A leucine on one of the target's helices sits in the middle of this binding site, flanked by small hydrophobic side chains, with charged residues out at the rim. The target is a type II haloacid dehalogenase from Acidimicrobiales.

Target sequence: MIVFDMNETTLDLAPVRAAVDSVAPDAGGFTVFFQKLLQLSMSVSTTGMDFVAFSSLARHAFDAVVAAAGRRASDDEWAQVAEGFGQLEAYPDVVGGLERLRAAGHQTMALTNSEQAGVEAQCESAGLTHLFDHIVSVEAVSTYKPGPAPYLHAAQIAGVSPDRMWMVACHDWDLAGARAVGLNTAFIARPKMSYAPTYPAADLHVNDFGALADHLT

Starting minibinder: GRRFSRSERKAAFNPLADRYARIYSALRRFRRSSSSSSSSERELASIEREAAELIAALERAVRELGGSFAGLQPVITDSLRDALREAQAALRAQ

Modelled complex:
Amino acid sequence: MIVFDMNETTLDLAPVRAAVDSVAPDAGGFTVFFQKLLQLSMSVSTTGMDFVAFSSLARHAFDAVVAAAGRRASDDEWAQVAEGFGQLEAYPDVVGGLERLRAAGHQTMALTNSEQAGVEAQCESAGLTHLFDHIVSVEAVSTYKPGPAPYLHAAQIAGVSPDRMWMVACHDWDLAGARAVGLNTAFIARPKMSYAPTYPAADLHVNDFGALADHLT
Amino acid sequence: GRRFSRSERKAAFNPLADRYARIYSALRRFRRSSSSSSSSERELASIEREAAELIAALERAVRELGGSFAGLQPVITDSLRDALREAQAALRAQ
Repeated sequence: MIVFDMNETTLDLAPVRAAVDSVAPDAGGFTVFFQKLLQLSMSVSTTGMDFVAFSSLARHAFDAVVAAAGRRASDDEWAQVAEGFGQLEAYPDVVGGLERLRAAGHQTMALTNSEQAGVEAQCESAGLTHLFDHIVSVEAVSTYKPGPAPYLHAAQIAGVSPDRMWMVACHDWDLAGARAVGLNTAFIARPKMSYAPTYPAADLHVNDFGALADHLT
Repeated sequence: GRRFSRSERKAAFNPLADRYARIYSALRRFRRSSSSSSSSERELASIEREAAELIAALERAVRELGGSFAGLQPVITDSLRDALREAQAALRAQ
């Protein structure tokens, strides 16, 4: 079983980046937006708060970025960002890499912080639905990555021990969460992504899904 | 068994997942830093007791909350037993 992170790992967030940077172009607009979104998801999960949907956290993160620029975000500006999440494409290496892994007998799963309906629609729009045996949102366990529940839920669905599973992500913190519950880890070095030396090295460090498939087939 | 809401199952699942991750991480740290001292033997015995308690809690969850936990039981149980065997082997190799 190979489990894939979606946002920025499998699905290119360029449409969301373009929308956020057009509205809040100041230093690191999309980068600050996405970091704030992740900070909110981690904070909600670690402080014992009721679960808040990822799309609501994304709106709150967007409002915070625009407020830091000295103004209030409009509903139309948010609608542009939200539309961007509906226009995601897979990175060029993804389809071929997933096909090779599946042909070698691996089962494949998407595991995402995004809502279930959202990731299903994104996979359908990107032509990925047939390349995943399971498309899974953390919504099912009402807590966000990198907490342990999402990864153990993936193991439960797969019906195998975590040490027979792989987590694939361009985010070092996601791999840290998976490693903490016993998954093998593969870092995908997407453009502008780095692996902090704070974390133990991933079991594999590769540049794309093609290189991932070279190691796992 | 009785059907439980998604919310009720999540409330039972997440604490078990948190306990598992703490125990699994403790076993990994033990393997990296283990020595053949009486202190290391006591530390491993403590982790073994926590693992046994978690396995028992999971067995209760399967009985009380039904089939959604039955799939989790072998995943957690096999993983903890394997990690314990590796930690025990690391201690003996010292």

All structures and effects on binding here are computed rather than measured, and they may be mistaken.

The binder has 94 residues, so any higher number belongs to the target. Its first helix lays F13 and Y20 against that leucine, L152, with A17 between them, and runs on to place R28 beside the target's R179. Its third helix adds L72 and V75 near Q156 and A155. Each mutant is made from the current lead and compared with it, beginning with the starting design.

What does A17L+R28E do to the first helix's hold on the target?

Result: Predicted affinity is much lower. In the lead, A17 rests against P148 and A149, while R28 hydrogen-bonds to the backbone of R179 despite their shared positive charge. The mutant cannot be placed reliably on the target. Leucine may crowd a tight spot, and glutamate cannot donate arginine's hydrogen bond, but their effects are not separated.

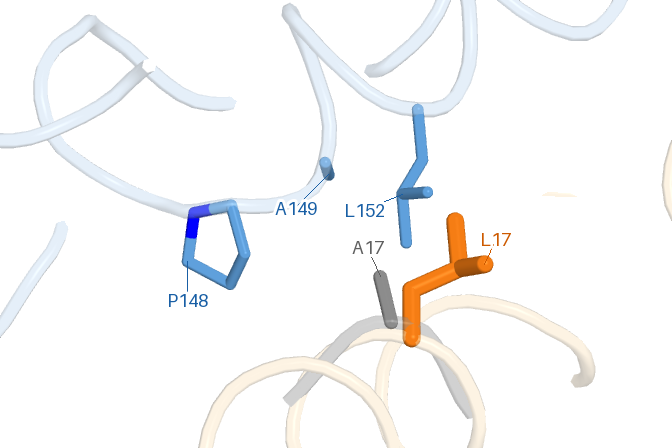
A17L, laid onto the earlier design's pose, with the old side chain in gray, the new one in orange and target residues P148, A149 and L152 in blue. Only one of the repeated predictions is pictured each time, with dashes for its possible hydrogen bonds; the text counts only contacts that most of the models share.

How does A17D+R28S+F69R+S79A compare with the starting design?

Result: It is predicted to bind more weakly. D17 lies against P148 and L152, probably an uncomfortable setting for a charge, and S28 no longer reaches R179. In the third helix, R69 only brushes Q156, and position 79 remains marginal. A few contacts form elsewhere, but F13 loses A149 and V75 loses A155.

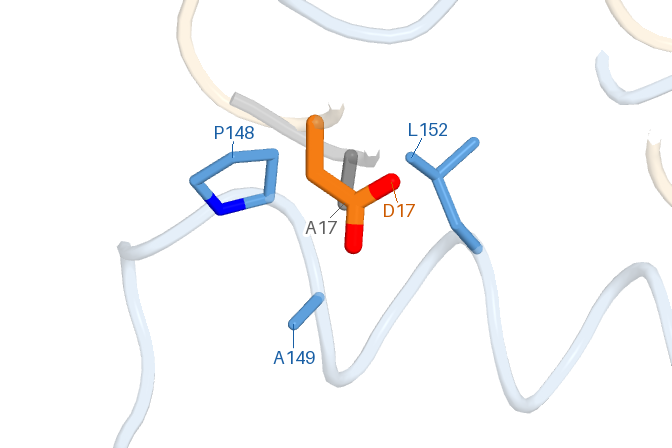
A17D beside target residues P148, A149 and L152.

What follows from Y20S+D82Q?

Result: Predicted affinity is far lower, and no dependable binding arrangement emerges. Y20 had covered L152 and V181 and hydrogen-bonded to the backbone of V181, a double role for which serine is too short. That loss is the likelier cause, since D82 offered only a negative charge near the target's similarly charged D163.

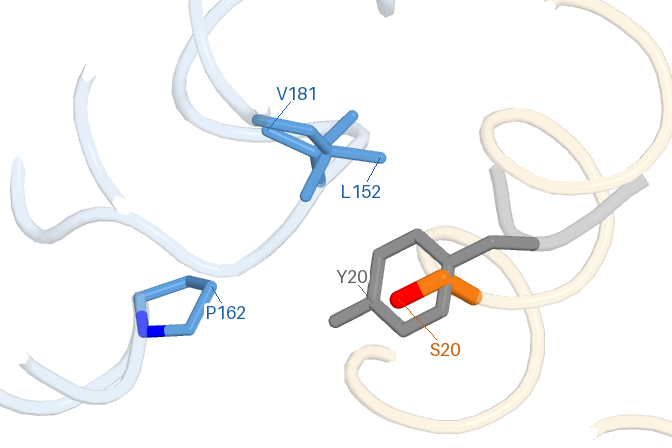
Y20S with target residues L152, P162 and V181.

What about S68D+E86D, both in the third helix?

Result: This mutant is predicted to bind more tightly and becomes the current lead. Position 68 keeps its backbone hydrogen bond to Q156, and position 86 has no lasting target contact before or after, so the local contacts do not explain the gain. Farther away, the binder's R6 settles against E139 in a salt bridge, and N14 meets A149.

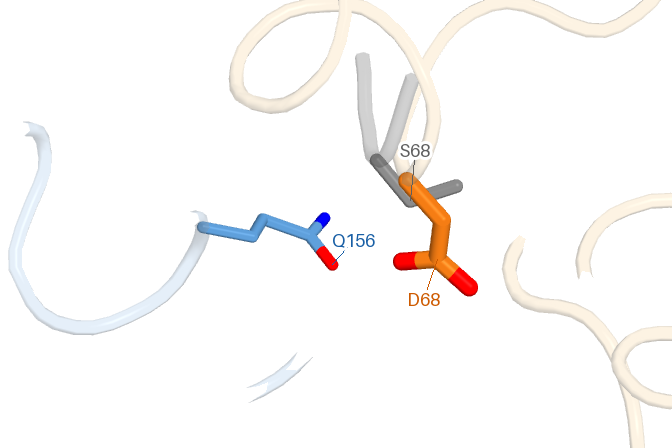
S68D next to the target's Q156.

Where does S25F+D68N take this new lead?

Result: Predicted affinity is lower. S25 had hydrogen-bonded to the backbone of A180, whereas phenylalanine lacks the hydroxyl and finds no stable partner. N68 preserves the backbone bond to Q156, which points tentatively to position 25. Packing also slips along the first helix, where R6, K10 and N14 lose their close fit to E139, S142 and A149, respectively.

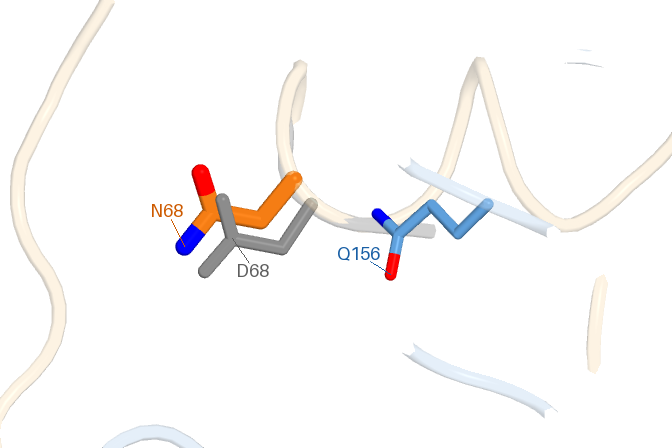
D68N next to the target's Q156.

What happens with the aromatic substitutions Y20W+R28Y?

Result: The mutant is predicted to bind much more weakly. W20 retains the tyrosine's contacts with L152 and V181, including a backbone hydrogen bond. Y28 hydrogen-bonds to R179 but gives up arginine's packing and its bond to the backbone there. With V75 gaining G159 and S79 bonding to S161, the contacts hardly account for so large a drop.

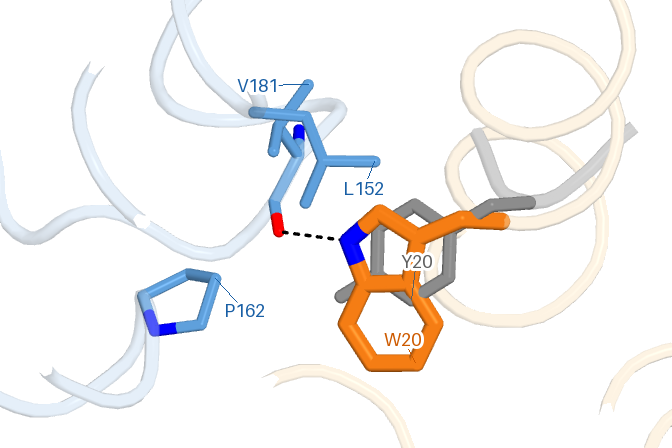
Y20W among target residues L152, P162 and V181.

How does A17Y+D82N fare?

Result: Its predicted affinity is lower. Y17 contacts A149 and L152 where alanine had met P148 and A149, and N82 removes the like charge near D163. L72 gains L152, but R6 loses its salt bridge to E139 and K10 its hydrogen bond to the backbone of the target's M49. The bulky ring may be nudging the first helix out of position.

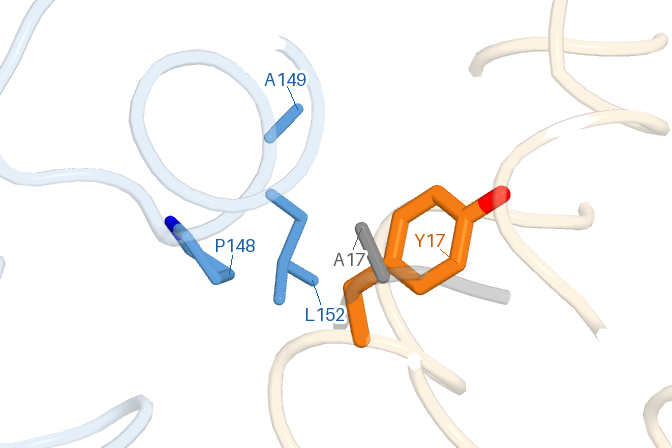
A17Y beside target residues P148, A149 and L152.

What do the two isoleucines of K10I+V75I bring?

Result: Predicted affinity is higher, and both are carried forward. I10 trades lysine's hydrogen bonds to the backbone of the target's M49 and S142 for hydrophobic contact with V141, while still touching S142. I75 keeps A155 and P162 and extends to G159. R6 exchanges its salt bridge for a bond to the backbone of E139 and contact with A140. Fuller nonpolar coverage is a plausible reason, though either substitution could be responsible.

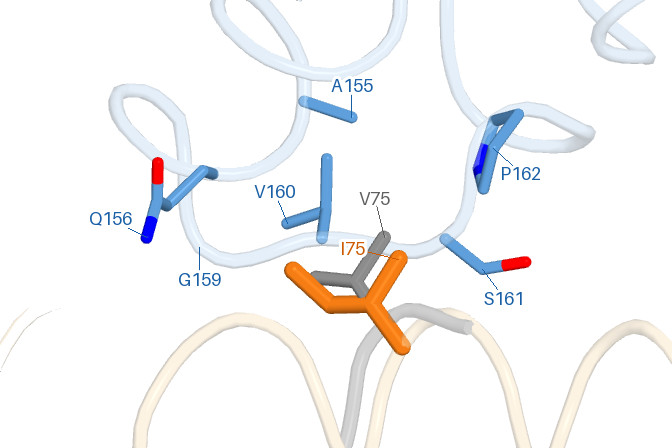
V75I with the target's A155, Q156 and loop residues G159 to P162.

What comes of S25T+S38P+I55F+D78N, spread over all three helices?

Result: It is predicted to bind more tightly and takes over as the current lead. S25 only grazed A180 in the previous lead, while threonine, with its extra methyl group, sits against it. A17 and L72 both gain contact with L152. Positions 38, 55 and 78 stay off the interface, so T25 is the most direct explanation, but the others could act through the binder's fold.

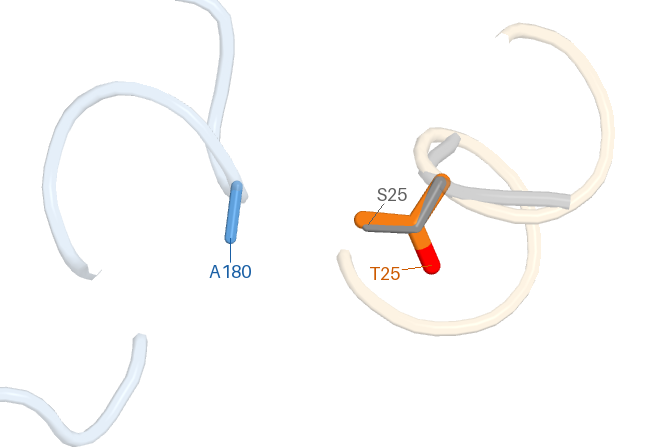
S25T beside the target's A180.

Does S7R+A70V move the prediction?

Result: Predicted affinity is essentially unchanged, and the lead stays. Neither binder position engages the target consistently, with either the old side chain or the new.

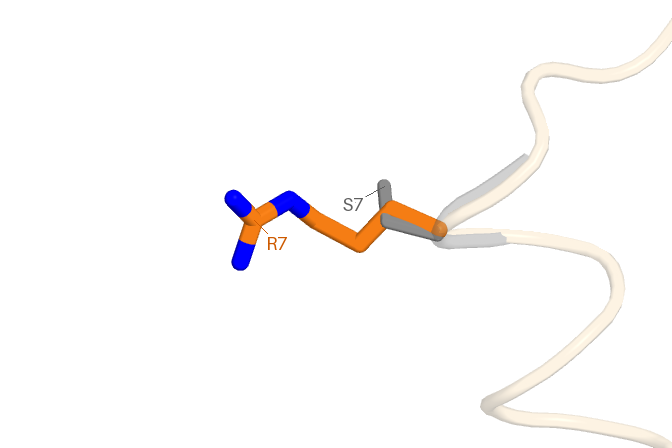
S7R, with no target residue near enough to be drawn.

What is the effect of A21P+R32L+L72V+I75R?

Result: Predicted affinity is far lower, with no trustworthy placement on the target. In the lead, A21 touches P148, L72 touches L152, and I75 lies against A155, G159 and P162. Proline probably distorts the first helix, valine shortens the reach to L152, and arginine brings charge to a largely nonpolar patch. Any benefit from removing R32's charge near R179 is hidden.

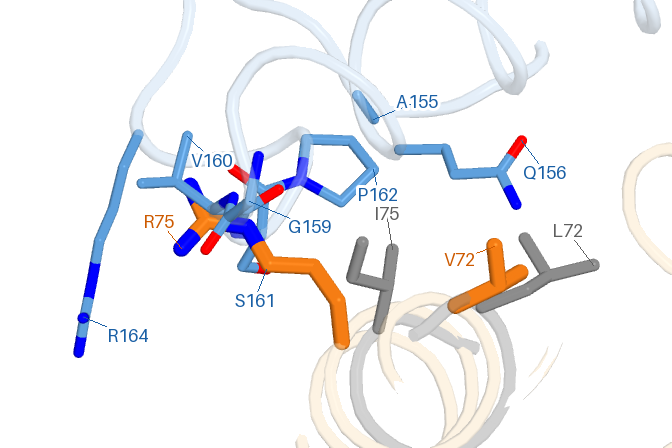
I75R and L72V, laid onto the earlier design's pose, with target residues A155, Q156, G159 to P162 and R164.

How does the first helix respond to R6F+A17G?

Result: The mutant is predicted to bind far more weakly. F6 rests on A140 and S142, where arginine had only skimmed E139 and A140, and N14 gains a hydrogen bond to T143. However, G17 merely brushes P148 and L152 in place of alanine's fit against A149 and L152, and F13 loses H153. Glycine likely leaves a gap and loosens the helix.

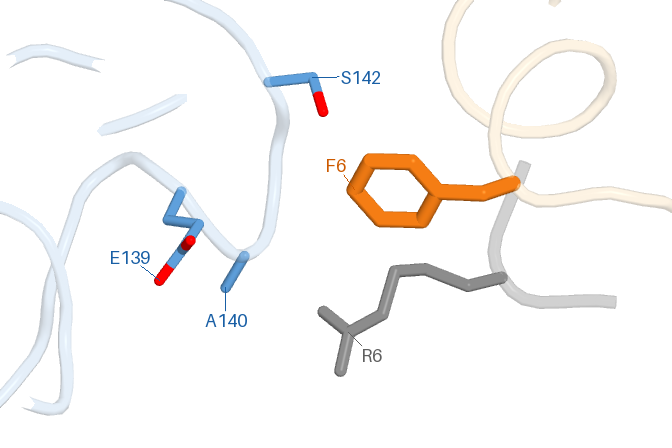
R6F with target residues E139, A140 and S142.

What if the substitutions are T25Y+I75W?

Result: Predicted affinity is much lower. Y25 loses A180, as phenylalanine did at this position. W75 spreads over Q156, G159 and V160 and forms backbone-mediated hydrogen bonds with A155 and S161, while I76 gains A155 and Q156. Yet the bonds from Y20 to V181 and from D68 to Q156 vanish, along with A17's contact with L152. The large rings seem to win new contacts by displacing established ones.

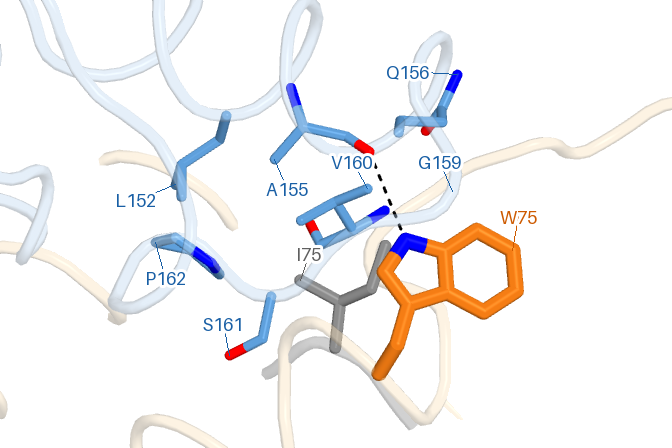
I75W with target residues L152, A155, Q156 and G159 to P162.

How do the substitutions in A17G+Y20W behave together?

Result: This pair is predicted to bind much more weakly, and its position on the target is uncertain. Both A17 and Y20 had touched L152, so the center of the interface is altered from two sides. Each substitution has appeared in another mutant with a large predicted loss, though neither has been tested alone.

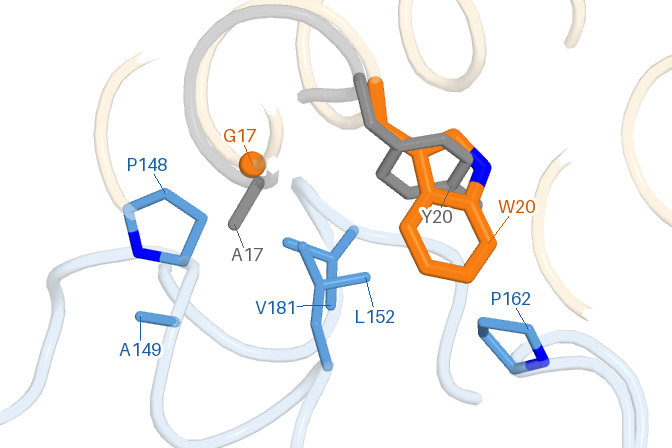
Y20W and A17G with target residues P148, A149, L152, P162 and V181.

What does F13M+R28A+R32P+L72M do?

Result: Predicted affinity is lower. The F13 ring had spanned V141, A149, L152 and H153, and methionine holds none of them steadily. A28 lets go of R179, while P32 removes a like charge but puts proline in a helix. M72 keeps L152 and adds Q156, and R6 and N14 gain contacts, apparently too little to compensate. A17 also parts from L152, and T25 from A180.

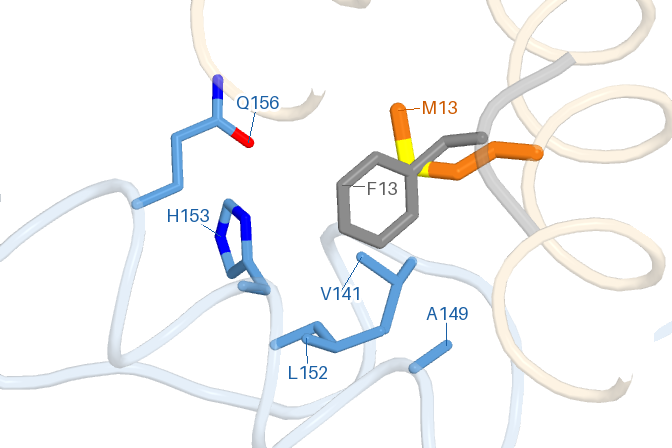
F13M with target residues V141, A149, L152, H153 and Q156.

Where does F13L+I75P stand against the current lead?

Result: It is predicted to bind far more weakly. L13 retains only V141 from the ring's footprint, and P75 makes just glancing contact with A155 and the loop from V160 to P162. N14 loses its hydrogen bond to V181, and A17 and T25 lose L152 and A180. Together with the methionine mutant, this suggests that position 13 needs breadth as well as hydrophobicity.

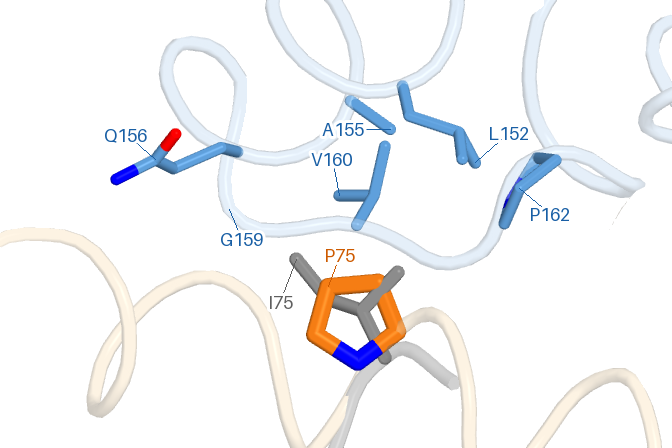
I75P with target residues L152, A155, Q156, G159, V160 and P162.

What difference does S7R+R31K make?

Result: Predicted affinity stays about level, so the lead is kept. Both positions lie in the first helix, but neither has a persistent target contact before or after.

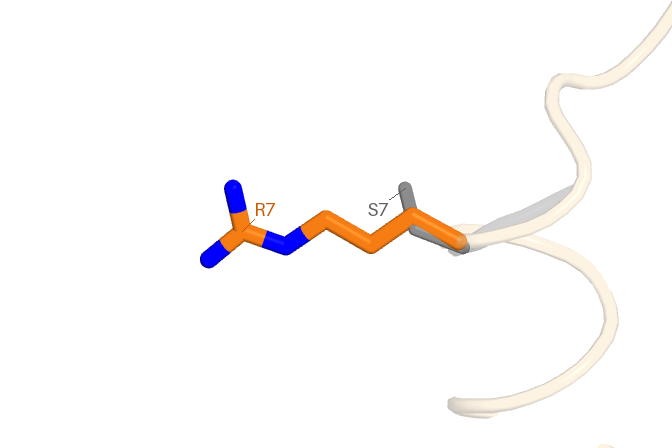
S7R, with no target residue within drawing range.

How does Y24H+I75P turn out?

Result: Predicted affinity is lower. H24 keeps tyrosine's contacts with V181 and G182 and adds a hydrogen bond to the backbone of A180. P75 leaves A155 and P162 and lies along G159, V160 and S161. Meanwhile Y20 loses its bond to V181, A17 loses L152 and T25 loses A180, suggesting a shift that the new bond cannot repay.

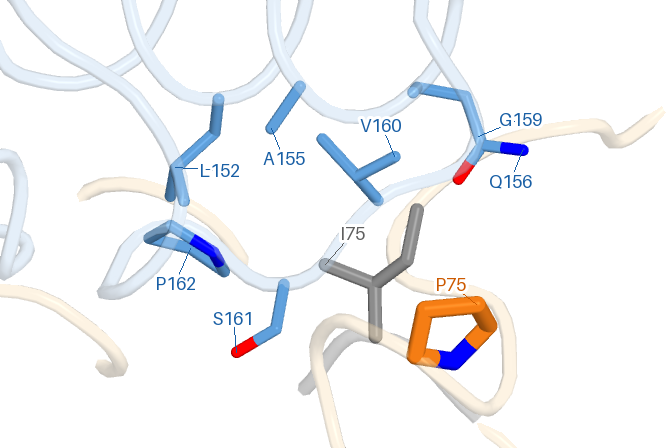
I75P with target residues L152, A155, Q156 and G159 to P162.

The best design overall is therefore the lead carrying K10I+S25T+S38P+I55F+S68D+V75I+D78N+E86D. Its predicted affinity is much higher than the starting design's, and its interface is modelled with confidence.

Final sequence: GRRFSRSERIAAFNPLADRYARIYTALRRFRRSSSSSPSSERELASIEREAAELFAALERAVRELGGDFAGLQPIITNSLRDALRDAQAALRAQ

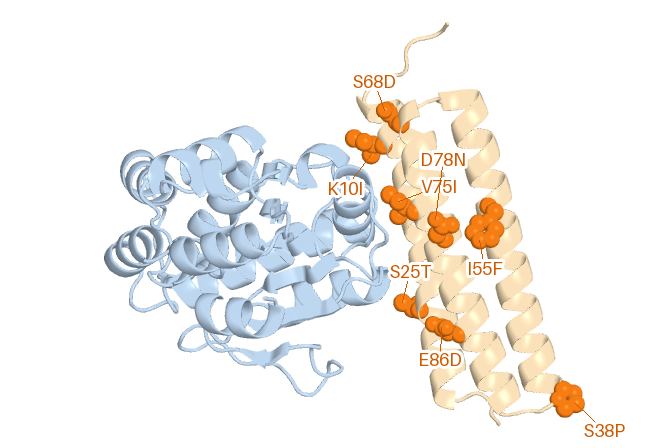
The whole final complex, with the target in pale blue, the binder in pale orange and the side chains that differ from the start as orange spheres.

What, then, does this target want from a binder? The predictions favor a close hydrophobic fit around L152, supplied mainly by the first helix. That means a broad phenylalanine at 13, alanines at 17 and 21 where the helix passes P148 and A149, and a tyrosine at 20 that both covers L152 and bonds to the backbone of V181. Y24 continues the surface over V181 and G182. Toward the edges, the favored design has isoleucine at 10, a compact threonine at 25 and, on the third helix, aliphatic side chains at 72, 75 and 76.

The polar contacts run largely through backbone atoms: N14 bonds to the main chain of V141, R28 to that of R179, and the binder's own backbone at 68 to Q156. Arginine at 28 is favored despite the neighboring positive charge, since every mutant replacing it has lower predicted affinity.

The predictions argue against glycine, bulk or charge at 17, serine or tryptophan at 20, leucine or methionine at 13, aromatic rings at 25, and proline, arginine or tryptophan at 75. Because the substitutions always come in groups, each of these preferences is an inference. Across the mutants, new contacts at the rim do not make up for a disturbed fit around L152 and V181.